Designing a minibinder against competence protein TfoX

The target is competence protein TfoX from Pseudomonadota.

Target sequence: MDNEAIEEMFEAVSPISIRKMFGGKGIYRDGVIFALELRDEILLKADAETAPLFSAAGARQWTYEGKKGKPVLMPYWSVPDAALDDPDEMAKWARLACEAGFRTAKT

Starting binder: MKEFEKIQKRVFKKFEKKLKKNGINPSEFYNLLKKEDYDAAMAFINGAIAEALEEGISEDELVEKLFKDFLEYLKDQ

A model of the two together, with the target as the first chain:
């Protein structure tokens, strides 16, 4: 996904900055990461407060295979399908991701 | 040891060697990342390993891409 598409997706939380990181892109607001572009997918930051909301919306938590084949659960979730063609839904989830990022950065 | 874990270990070892060749102490690698970027970096690295396996990209080619992207990250600091 190119940077213009990412900026359009996150218009509701503008301004954002986009930084390349290990073959993907980190998406930041006020110097705090809140989303990733990883293998052509946007993933949104969540924390203990918001992860249940992502799960209830049918989003998928990003994981990778760790030691002994156990999944490592990362604090990044797919964009709920409802948000992919609904700008107001996308704005809601983007704001939740920014809030989770800011809460994580304060601790 | 699982097959993916063996690949992870090899890639990280090669990446550390690449850091050393370029004057970067591997023990300081994590100090060069912002604290809040740590989970993102791990997600990207492991995602890239999985992609390389699916697409048949060599481990050496993967490590070159990861190192180039790390240098770009540092420039944007």
């Amino acid at each position: 996904m190119d940077n213009e598409a990412i900026e359009e997706m996150f218009e509701a939380v503008s301004p954002i900055s986009i930084r390349k990181m290990f073959g993907g892109k980190g998406i930041y607001r006020d110097g705090v990461i809140f989303a990733l572009e990883l293998r052509d997918e946007i993933l949104l930051k969540a924390d203990a407060e918001t992860a249940p909301l992502f799960s209830a919306a049918g989003a998928r938590q990003w994981t990778y295979e760790g030691k002994k084949g156990k999944p490592v659960l990362m604090p990044y979730w797919s964009v709920p399908d409802a948000a992919l063609d609904d700008p107001d839904e996308m704005a809601k989830w983007a704001r939740l991701a920014c809030e989770a990022g800011f809460r994580t950065a304060k601790t | 040891m699982k097959e993916f874990e063996k690949i992870q270990k090899r890639v990280f070892k090669k990446f550390e060697k690449k850091l050393k060749k370029n004057g970067i102490n591997p023990s300081e690698f994590y100090n060069l990342l912002k604290k809040e970027d740590y989970d993102a970096a791990m997600a990207f690295i492991n995602g890239a390993i999985a992609e390389a396996l699916e697409e048949g990209i060599s481990e050496d080619e993967l490590v070159e891409k990861l190192f180039k992207d790390f240098l770009e990250y540092l420039k944007d600091q």

All structures here, and every verdict on whether a change helps, hurts or preserves binding, are computed rather than measured.

Round 1 changes the binder by A43V/A48Q, both in helix 3. A43 rests on target W62, while A48 has no consistent partner. Predicted binding is stronger, and both changes are kept. V43 reaches target L36 and M74 as well as W62, and Q48 hydrogen-bonds to the backbone of target F22. Fuller hydrophobic packing and the added hydrogen bond could each contribute.

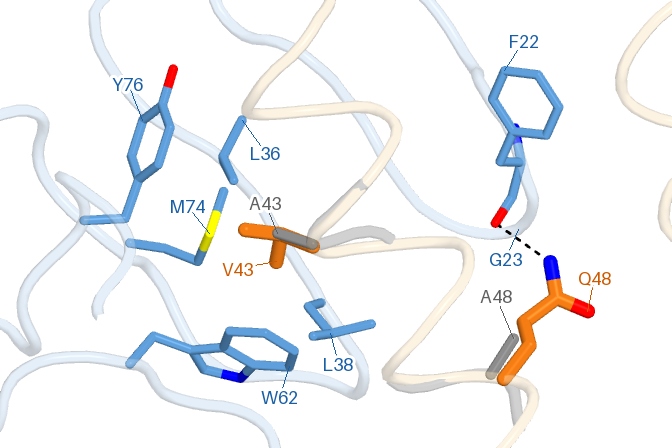
A43V/A48Q near target F22, L36, W62 and M74, with old side chains gray, new ones orange and target residues blue. The close-ups each come from a single predicted structure, whose polar contacts are dashed; the text goes by what most predictions agree on, which may be fewer bonds.

Round 2 is K34R/A41L/N46Y. K34, in helix 2, sits near the like charge of target R19, while A41 touches target F22 and N46 target Y64. This is expected to reduce affinity greatly, so the round 1 design stays. L41 adds target M21 and Y46 still meets Y64, but binder L33 loses F22 and binder D37 loses M21. The larger side chains may be pushing their neighbors off the target.

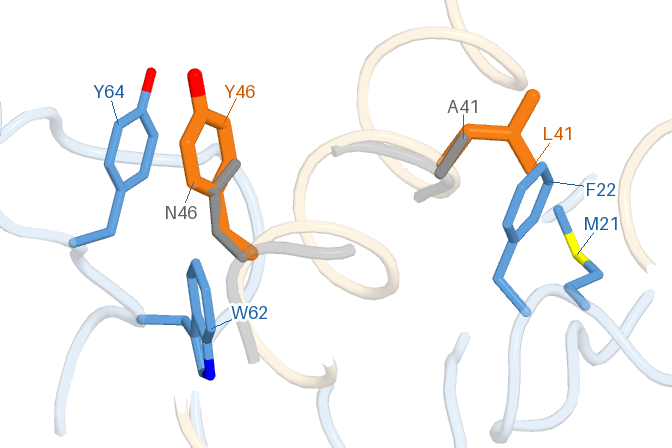
A41L/N46Y with target M21, F22, W62 and Y64.

Round 3 tries F4E/K35Y/F44A/E54R. F4, in helix 1, lies against target E65, K35 has no regular contact, and E54 forms a salt bridge with target R39. F44 nestles among target M21, F22, G24, K25, L36 and L38. Predicted binding is about the same, and nothing is kept. A44 retains only M21 and F22, and both E4 and R54 face like charges. New contacts elsewhere, including a salt bridge from binder D39 to target K45, may compensate, though such tolerance is surprising.

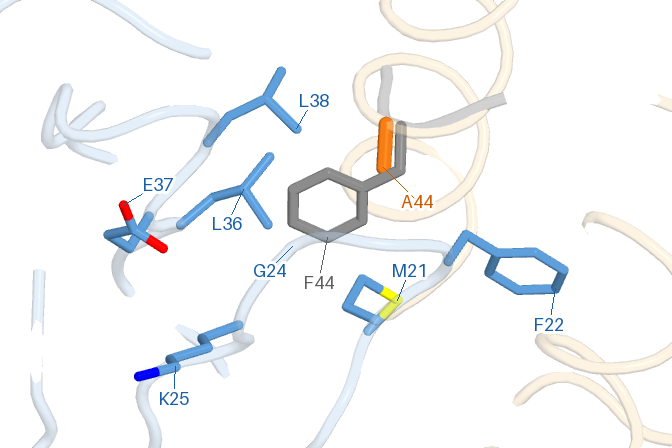
F44A with target M21, F22, G24, K25, L36 and L38.

Round 4 is F44L/G47N/Q77K. F44 occupies that same patch, G47 grazes target R39 and W62, and the terminal Q77 grazes target R19. Expected affinity is essentially unchanged, so these are dropped too. L44 holds on to target M21, F22, L36 and L38, while N47 touches L38 and hydrogen-bonds to R39. Leucine seems able to do much of the ring's hydrophobic work.

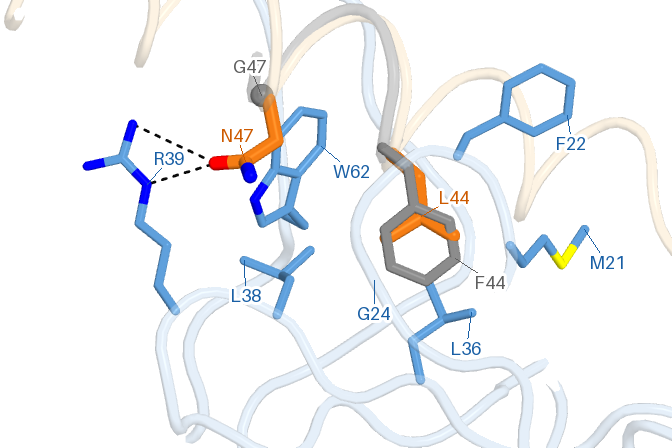
F44L/G47N with target M21, F22, L36, L38 and R39.

Round 5 pairs F4V/L33A. F4 contacts target E65, and L33, in helix 2, leans on target F22. Predicted binding is weaker, and the pair is discarded. V4 still touches E65, but A33 no longer reaches the target. Removing some of the hydrophobic cover around F22 is the likelier cause.

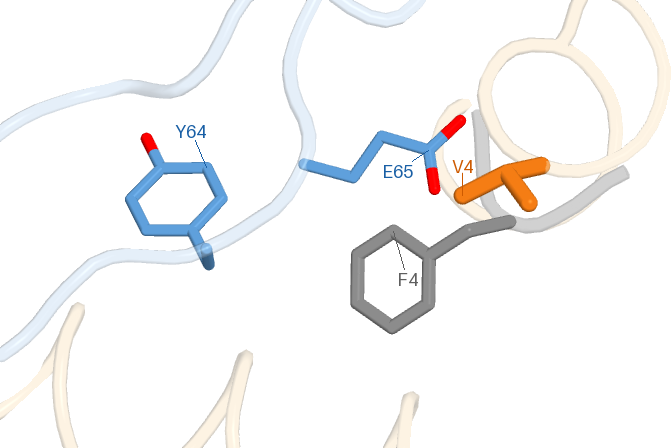
F4V beside target Y64 and E65.

In round 6 the changes are F4Y/G47A/E51A. F4 is against target E65, G47 only brushes target R39 and W62, and E51 lies along R39. Predicted affinity holds level, leaving the round 1 design in place. Y4 keeps its contact, and A47 settles onto target L38 and W62, but A51 almost lets go of R39. A gain and a loss may be cancelling.

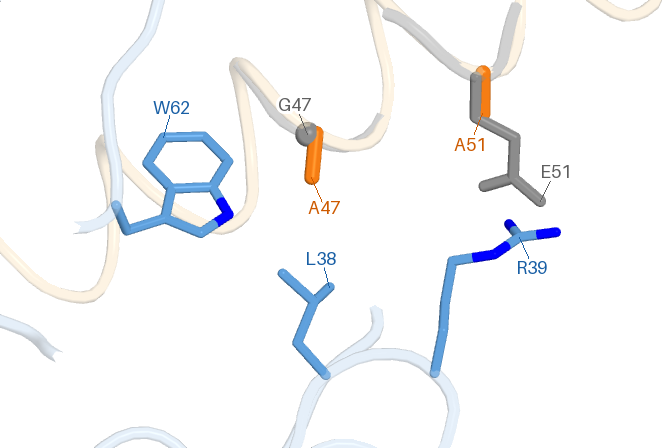
G47A/E51A with target L38, R39 and W62.

Round 7 combines F44G/L66Y/Y73S. F44 sits between target M21, F22, L36 and L38. In helix 4, L66 skims target F22 and Y73 covers target M21. Predicted binding is much weaker, and the set is rejected. Y66 gains contact with F22, but G44 and S73 hardly reach the target. Stripping two aromatic side chains probably costs too much packing, and glycine may also loosen helix 3.

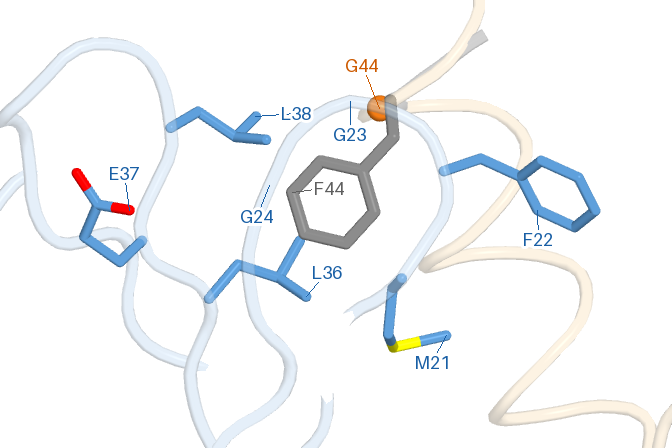
F44G with target M21, F22, L36 and L38.

Round 8 stays in helix 4 with F70Y/Y73A. F70 contacts target F22, and Y73 target M21. A large drop in affinity is expected, so neither is kept. Y70 only skims F22, A73 has no lasting contact, and binder D37 shifts from target M21 and Y28 to target I33 and K45. Both changes appear to uncover the hydrophobic M21/F22 pair.

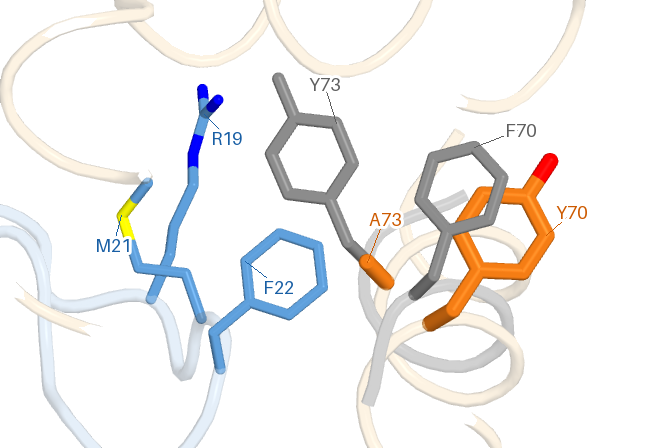
F70Y/Y73A with target R19, M21 and F22.

Round 9 tests D39Q/M42V, early in helix 3. D39 rests on target M74 and P75, and M42 brushes M74. Predicted binding barely moves, and the changes are not adopted. Q39 keeps those partners and hydrogen-bonds to target K45, while V42 meets target Y64 and M74. The added contacts bring no evident benefit.

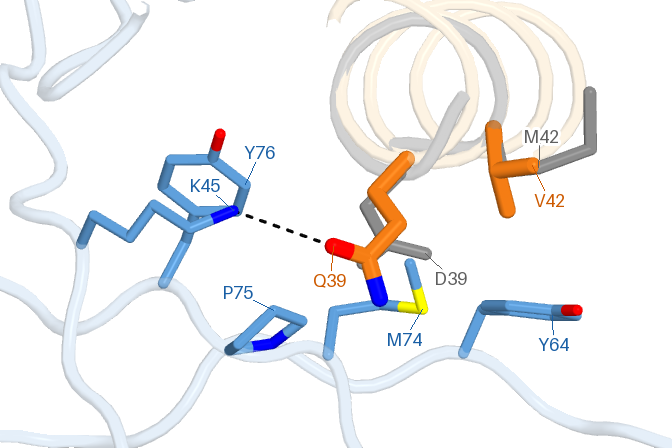
D39Q/M42V with target K45, Y64, M74 and P75.

Round 10 is Q8M/I45F/N46V/Y73E. Q8 lightly touches target Y64 and E65, I45 contacts target F22, N46 target Y64, and Y73 target M21. The set is expected to reduce affinity sharply and is dropped. M8 lies on Y64, F45 on F22, V46 on Y64 and target W62, and E73 on M21 and F22. Contacts alone don't explain the loss, but a carboxylate against hydrophobic side chains may be costly.

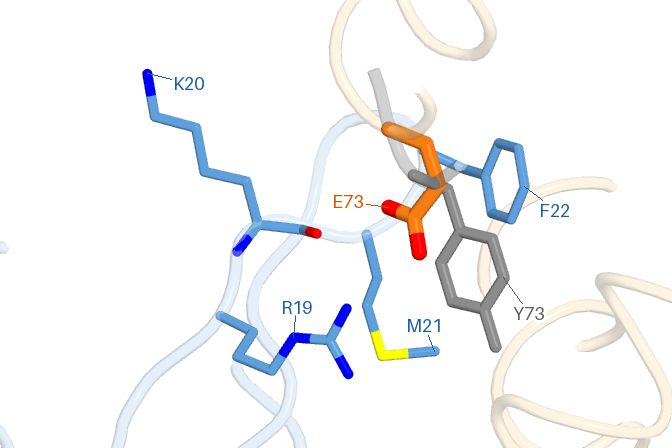
Y73E with target R19, K20, M21 and F22.

Round 11 brings F4R/K34W/K65S/Y73Q. F4 touches target E65, K34 is near target R19, binder K65 grazes target G23, and Y73 covers target M21. Predicted binding is far weaker, so round 1 remains the best design so far. R4 and Q73 keep their partners, W34 and S65 find none, and binder F70 loses target F22. A polar residue at 73 is again a suspect, though not an isolated one.

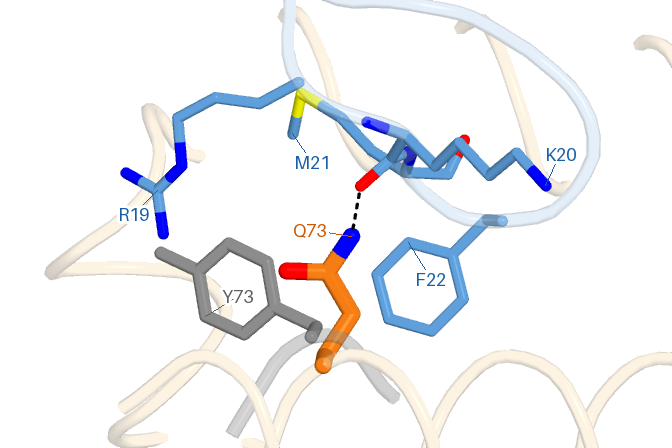
Y73Q with target R19, K20, M21 and F22.

Round 12 tries V43W/N46M/F70V. V43 fits among target L36, W62 and M74, N46 touches target Y64, and F70 target F22. Expected affinity falls steeply, and the changes are discarded. The model cannot place this binder reliably, so its contacts are unknown. Tryptophan may simply be too large for the space valine fills.

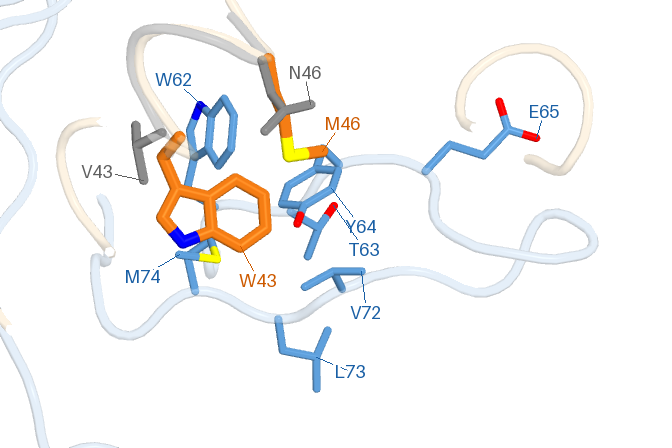
V43W/N46M, laid onto the earlier design's pose, near target W62, Y64 and M74.

Round 13 is D37F/N46F. D37, in the loop before helix 3, forms a salt bridge with target R19, hydrogen-bonds to target Y28 and touches target M21. N46 meets target Y64. Predicted binding is much weaker, and neither change survives. F37 retains only M21, F46 stays on Y64, and binder L33 loses target F22. Losing the aspartate's polar bonds is a plausible cause, as is a ring at 46, which also featured in round 2.

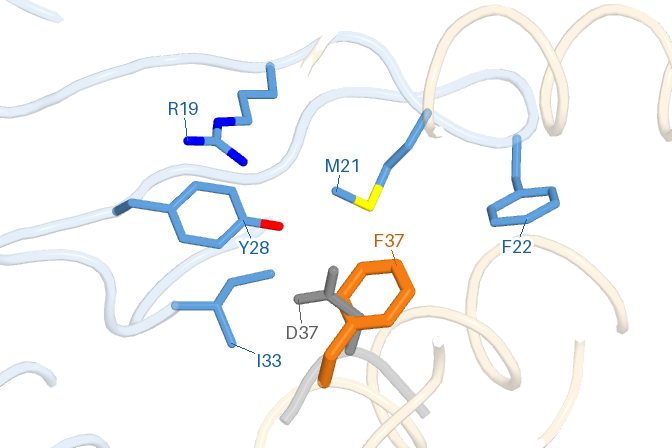
D37F with target R19, M21, F22, Y28 and I33.

Round 14 combines K2S/G47A/E51R. K2, near the N-terminus, has no regular partner, G47 brushes target R39 and W62, and E51 lies along R39. This is expected to enhance affinity, and all three changes join those from round 1. S2 hydrogen-bonds to target E65, A47 contacts target L38 and W62, and R51 lies against R39 despite their shared charge. Since G47A was part of a neutral set in round 6, the gain probably involves its new companions, perhaps the serine's hydrogen bond or the arginine's long side chain preserving contact with R39.

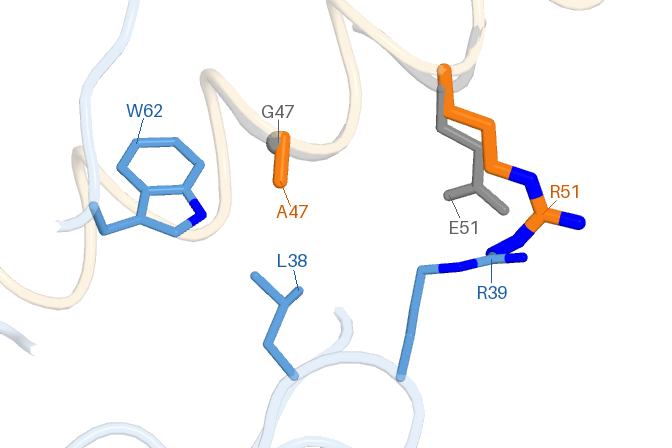
G47A/E51R with target L38, R39 and W62.

Round 15 applies E36I/A40Y/R51M/L66I to that new design. E36 grazes target I33, A40 sits against target M21 and L36, R51 is on target R39, and L66 skims target F22. Predicted binding weakens drastically, and the set is dropped. No dependable binding pose emerges. One guess is that tyrosine cannot fit where alanine already meets the target.

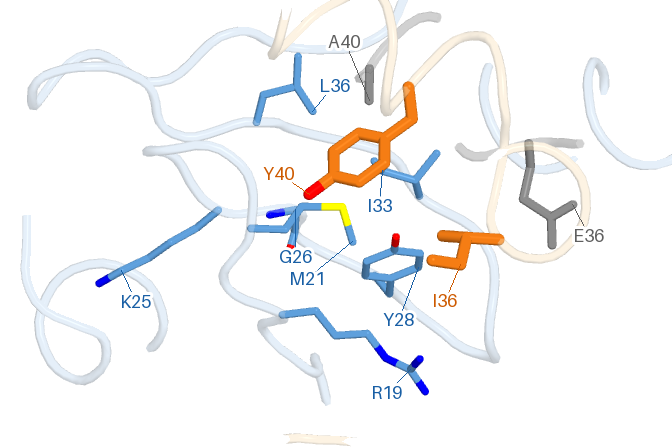
E36I/A40Y with target M21, Y28, I33 and L36.

Round 16 is E36V/A40G/N46I/Y73V. E36 brushes target I33, A40 contacts target M21 and L36, N46 target Y64, and Y73 target M21. Predicted binding is stronger, making this the best design so far. V36 lies on M21, and its backbone hydrogen-bonds to target Y28. G40 makes little contact, I46 spans target W62 and Y64, and V73 covers M21 and target F22. Binder D37 now forms a salt bridge with target K45.

Branched hydrophobic side chains seem to suit these surfaces, perhaps with glycine making room. Position 73 evidently need not be aromatic, and valine may supply nonpolar cover that serine, alanine, glutamate and glutamine did not. No change earns sole credit, especially as V46 made the same contacts as I46 in the much weaker prediction of round 10.

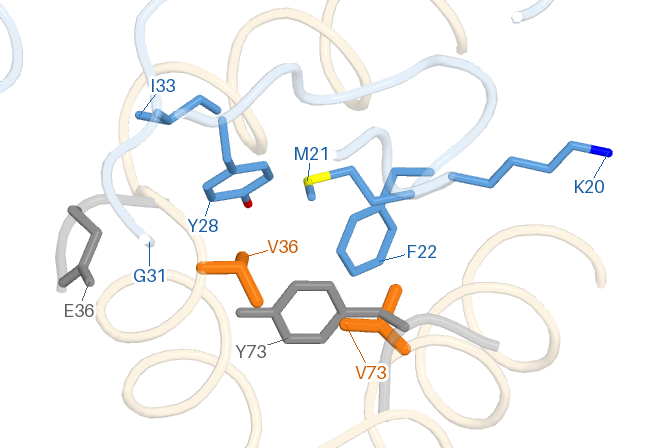
E36V/Y73V with target M21, F22, Y28 and I33.

Round 17 tests D37L/D39W/M42E. Besides pairing with target K45, D37 touches target I33 and hydrogen-bonds to target Y76. D39 rests on target M74 and P75, and M42 grazes target Y64 and M74. Affinity is expected to fall heavily, so round 16 stands. The binder's placement is too uncertain to read contacts from. Leucine cannot make the aspartate's polar bonds, and tryptophan may crowd the neighboring site.

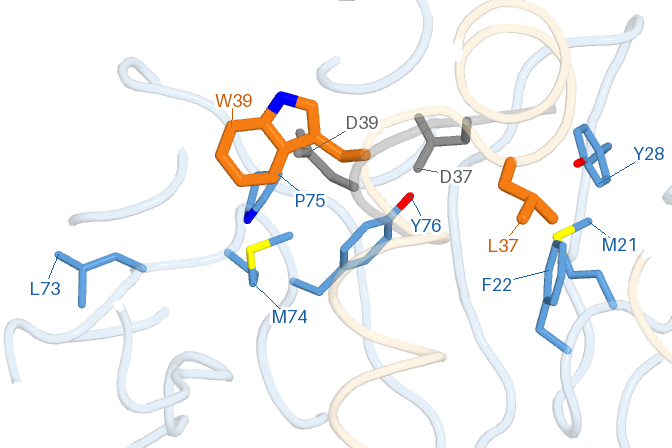
D37L/D39W, laid onto the earlier design's pose, near target Y28, M74, P75 and Y76.

Round 18 is Q8G/F44V/D69Y/Q77Y. Q8 touches target Y64 and hydrogen-bonds to the backbone of target E65. F44 reaches from target M21 and F22 across to L36 and L38, D69 contacts F22, and Q77 grazes target R19. Predicted binding is far weaker, and nothing is kept. Y69 adds target G23 and Y77 hydrogen-bonds to R19, but G8 loses contact, V44 retains only M21 and F22, and binder F70 leaves F22. Alanine at 44 was tolerated in round 3, so the combined losses are a likelier explanation than shrinking F44 alone.

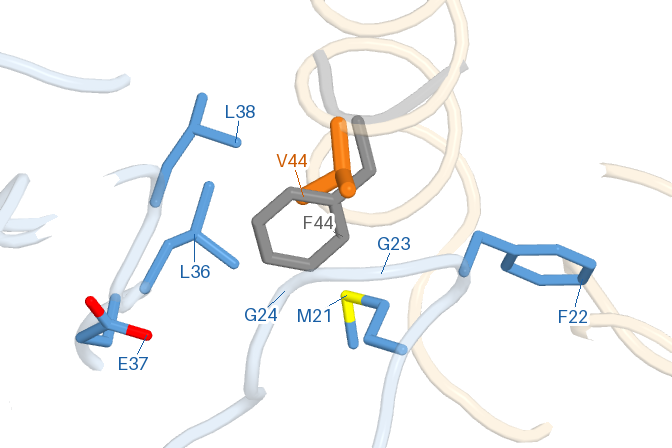
F44V with target M21, F22, L36 and L38.

Round 19 tries D37S/I45K/Q48G/R51K. D37 bonds to target K45 and Y76, I45 contacts target F22, Q48 hydrogen-bonds to that residue's backbone, and R51 lies on target R39. This is expected to reduce affinity severely and is rejected. The model finds no trustworthy pose. Plausibly, it is too much to remove a salt bridge and a hydrogen bond while placing a charge beside F22.

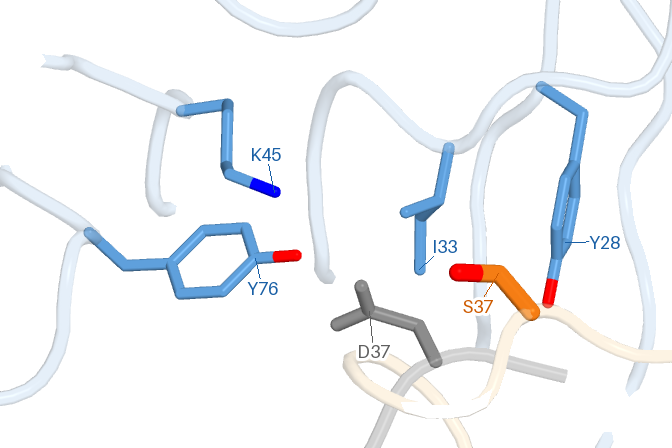
D37S with target Y28, I33, K45 and Y76.

The best design overall comes from round 16 and carries K2S/E36V/A40G/A43V/N46I/G47A/A48Q/E51R/Y73V. Its predicted binding is far stronger than the starting binder's, and its interface is modelled with confidence.

Final binder: MSEFEKIQKRVFKKFEKKLKKNGINPSEFYNLLKKVDYDGAMVFIIAQIARALEEGISEDELVEKLFKDFLEVLKDQ

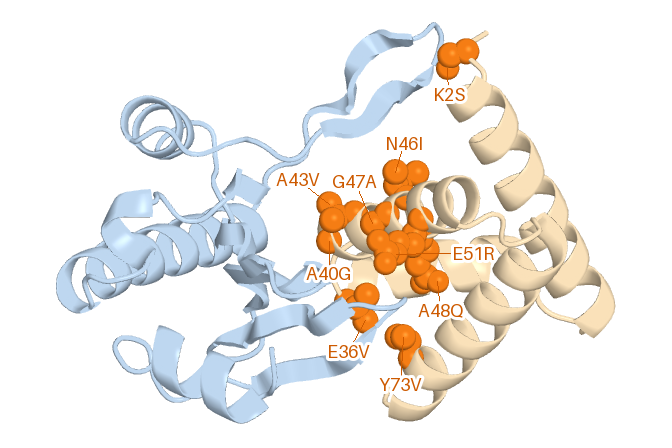
The whole final complex, with the target pale blue, the binder pale orange and side chains that differ from the start as orange spheres.

The predictions favor a binder that wraps target M21 and F22 in nonpolar side chains, here F29, L33, V36, A41, F44, I45, F70 and V73. Binder position 44 extends that packing to target L36 and L38, with phenylalanine reaching furthest, although leucine and even alanine are tolerated in some combinations. Along helix 3, modest hydrophobic residues are favored: V43 against target L36, W62 and M74, I46 against target W62 and Y64, and A47 against target L38, with a very small residue at 40.

Around this core, the predictions favor aspartate at binder position 37 for target K45 and Y76, glutamine at 48 for the backbone of target F22, and S2 and Q8 for hydrogen bonds to target E65. Salt bridges to target R39 appear dispensable.

Changes come in groups, so the warnings are inferences. The predictions argue against replacing binder D37 or F70, trimming L33, putting aromatic rings at 40, 43 or 46, and using polar or very small residues at 73.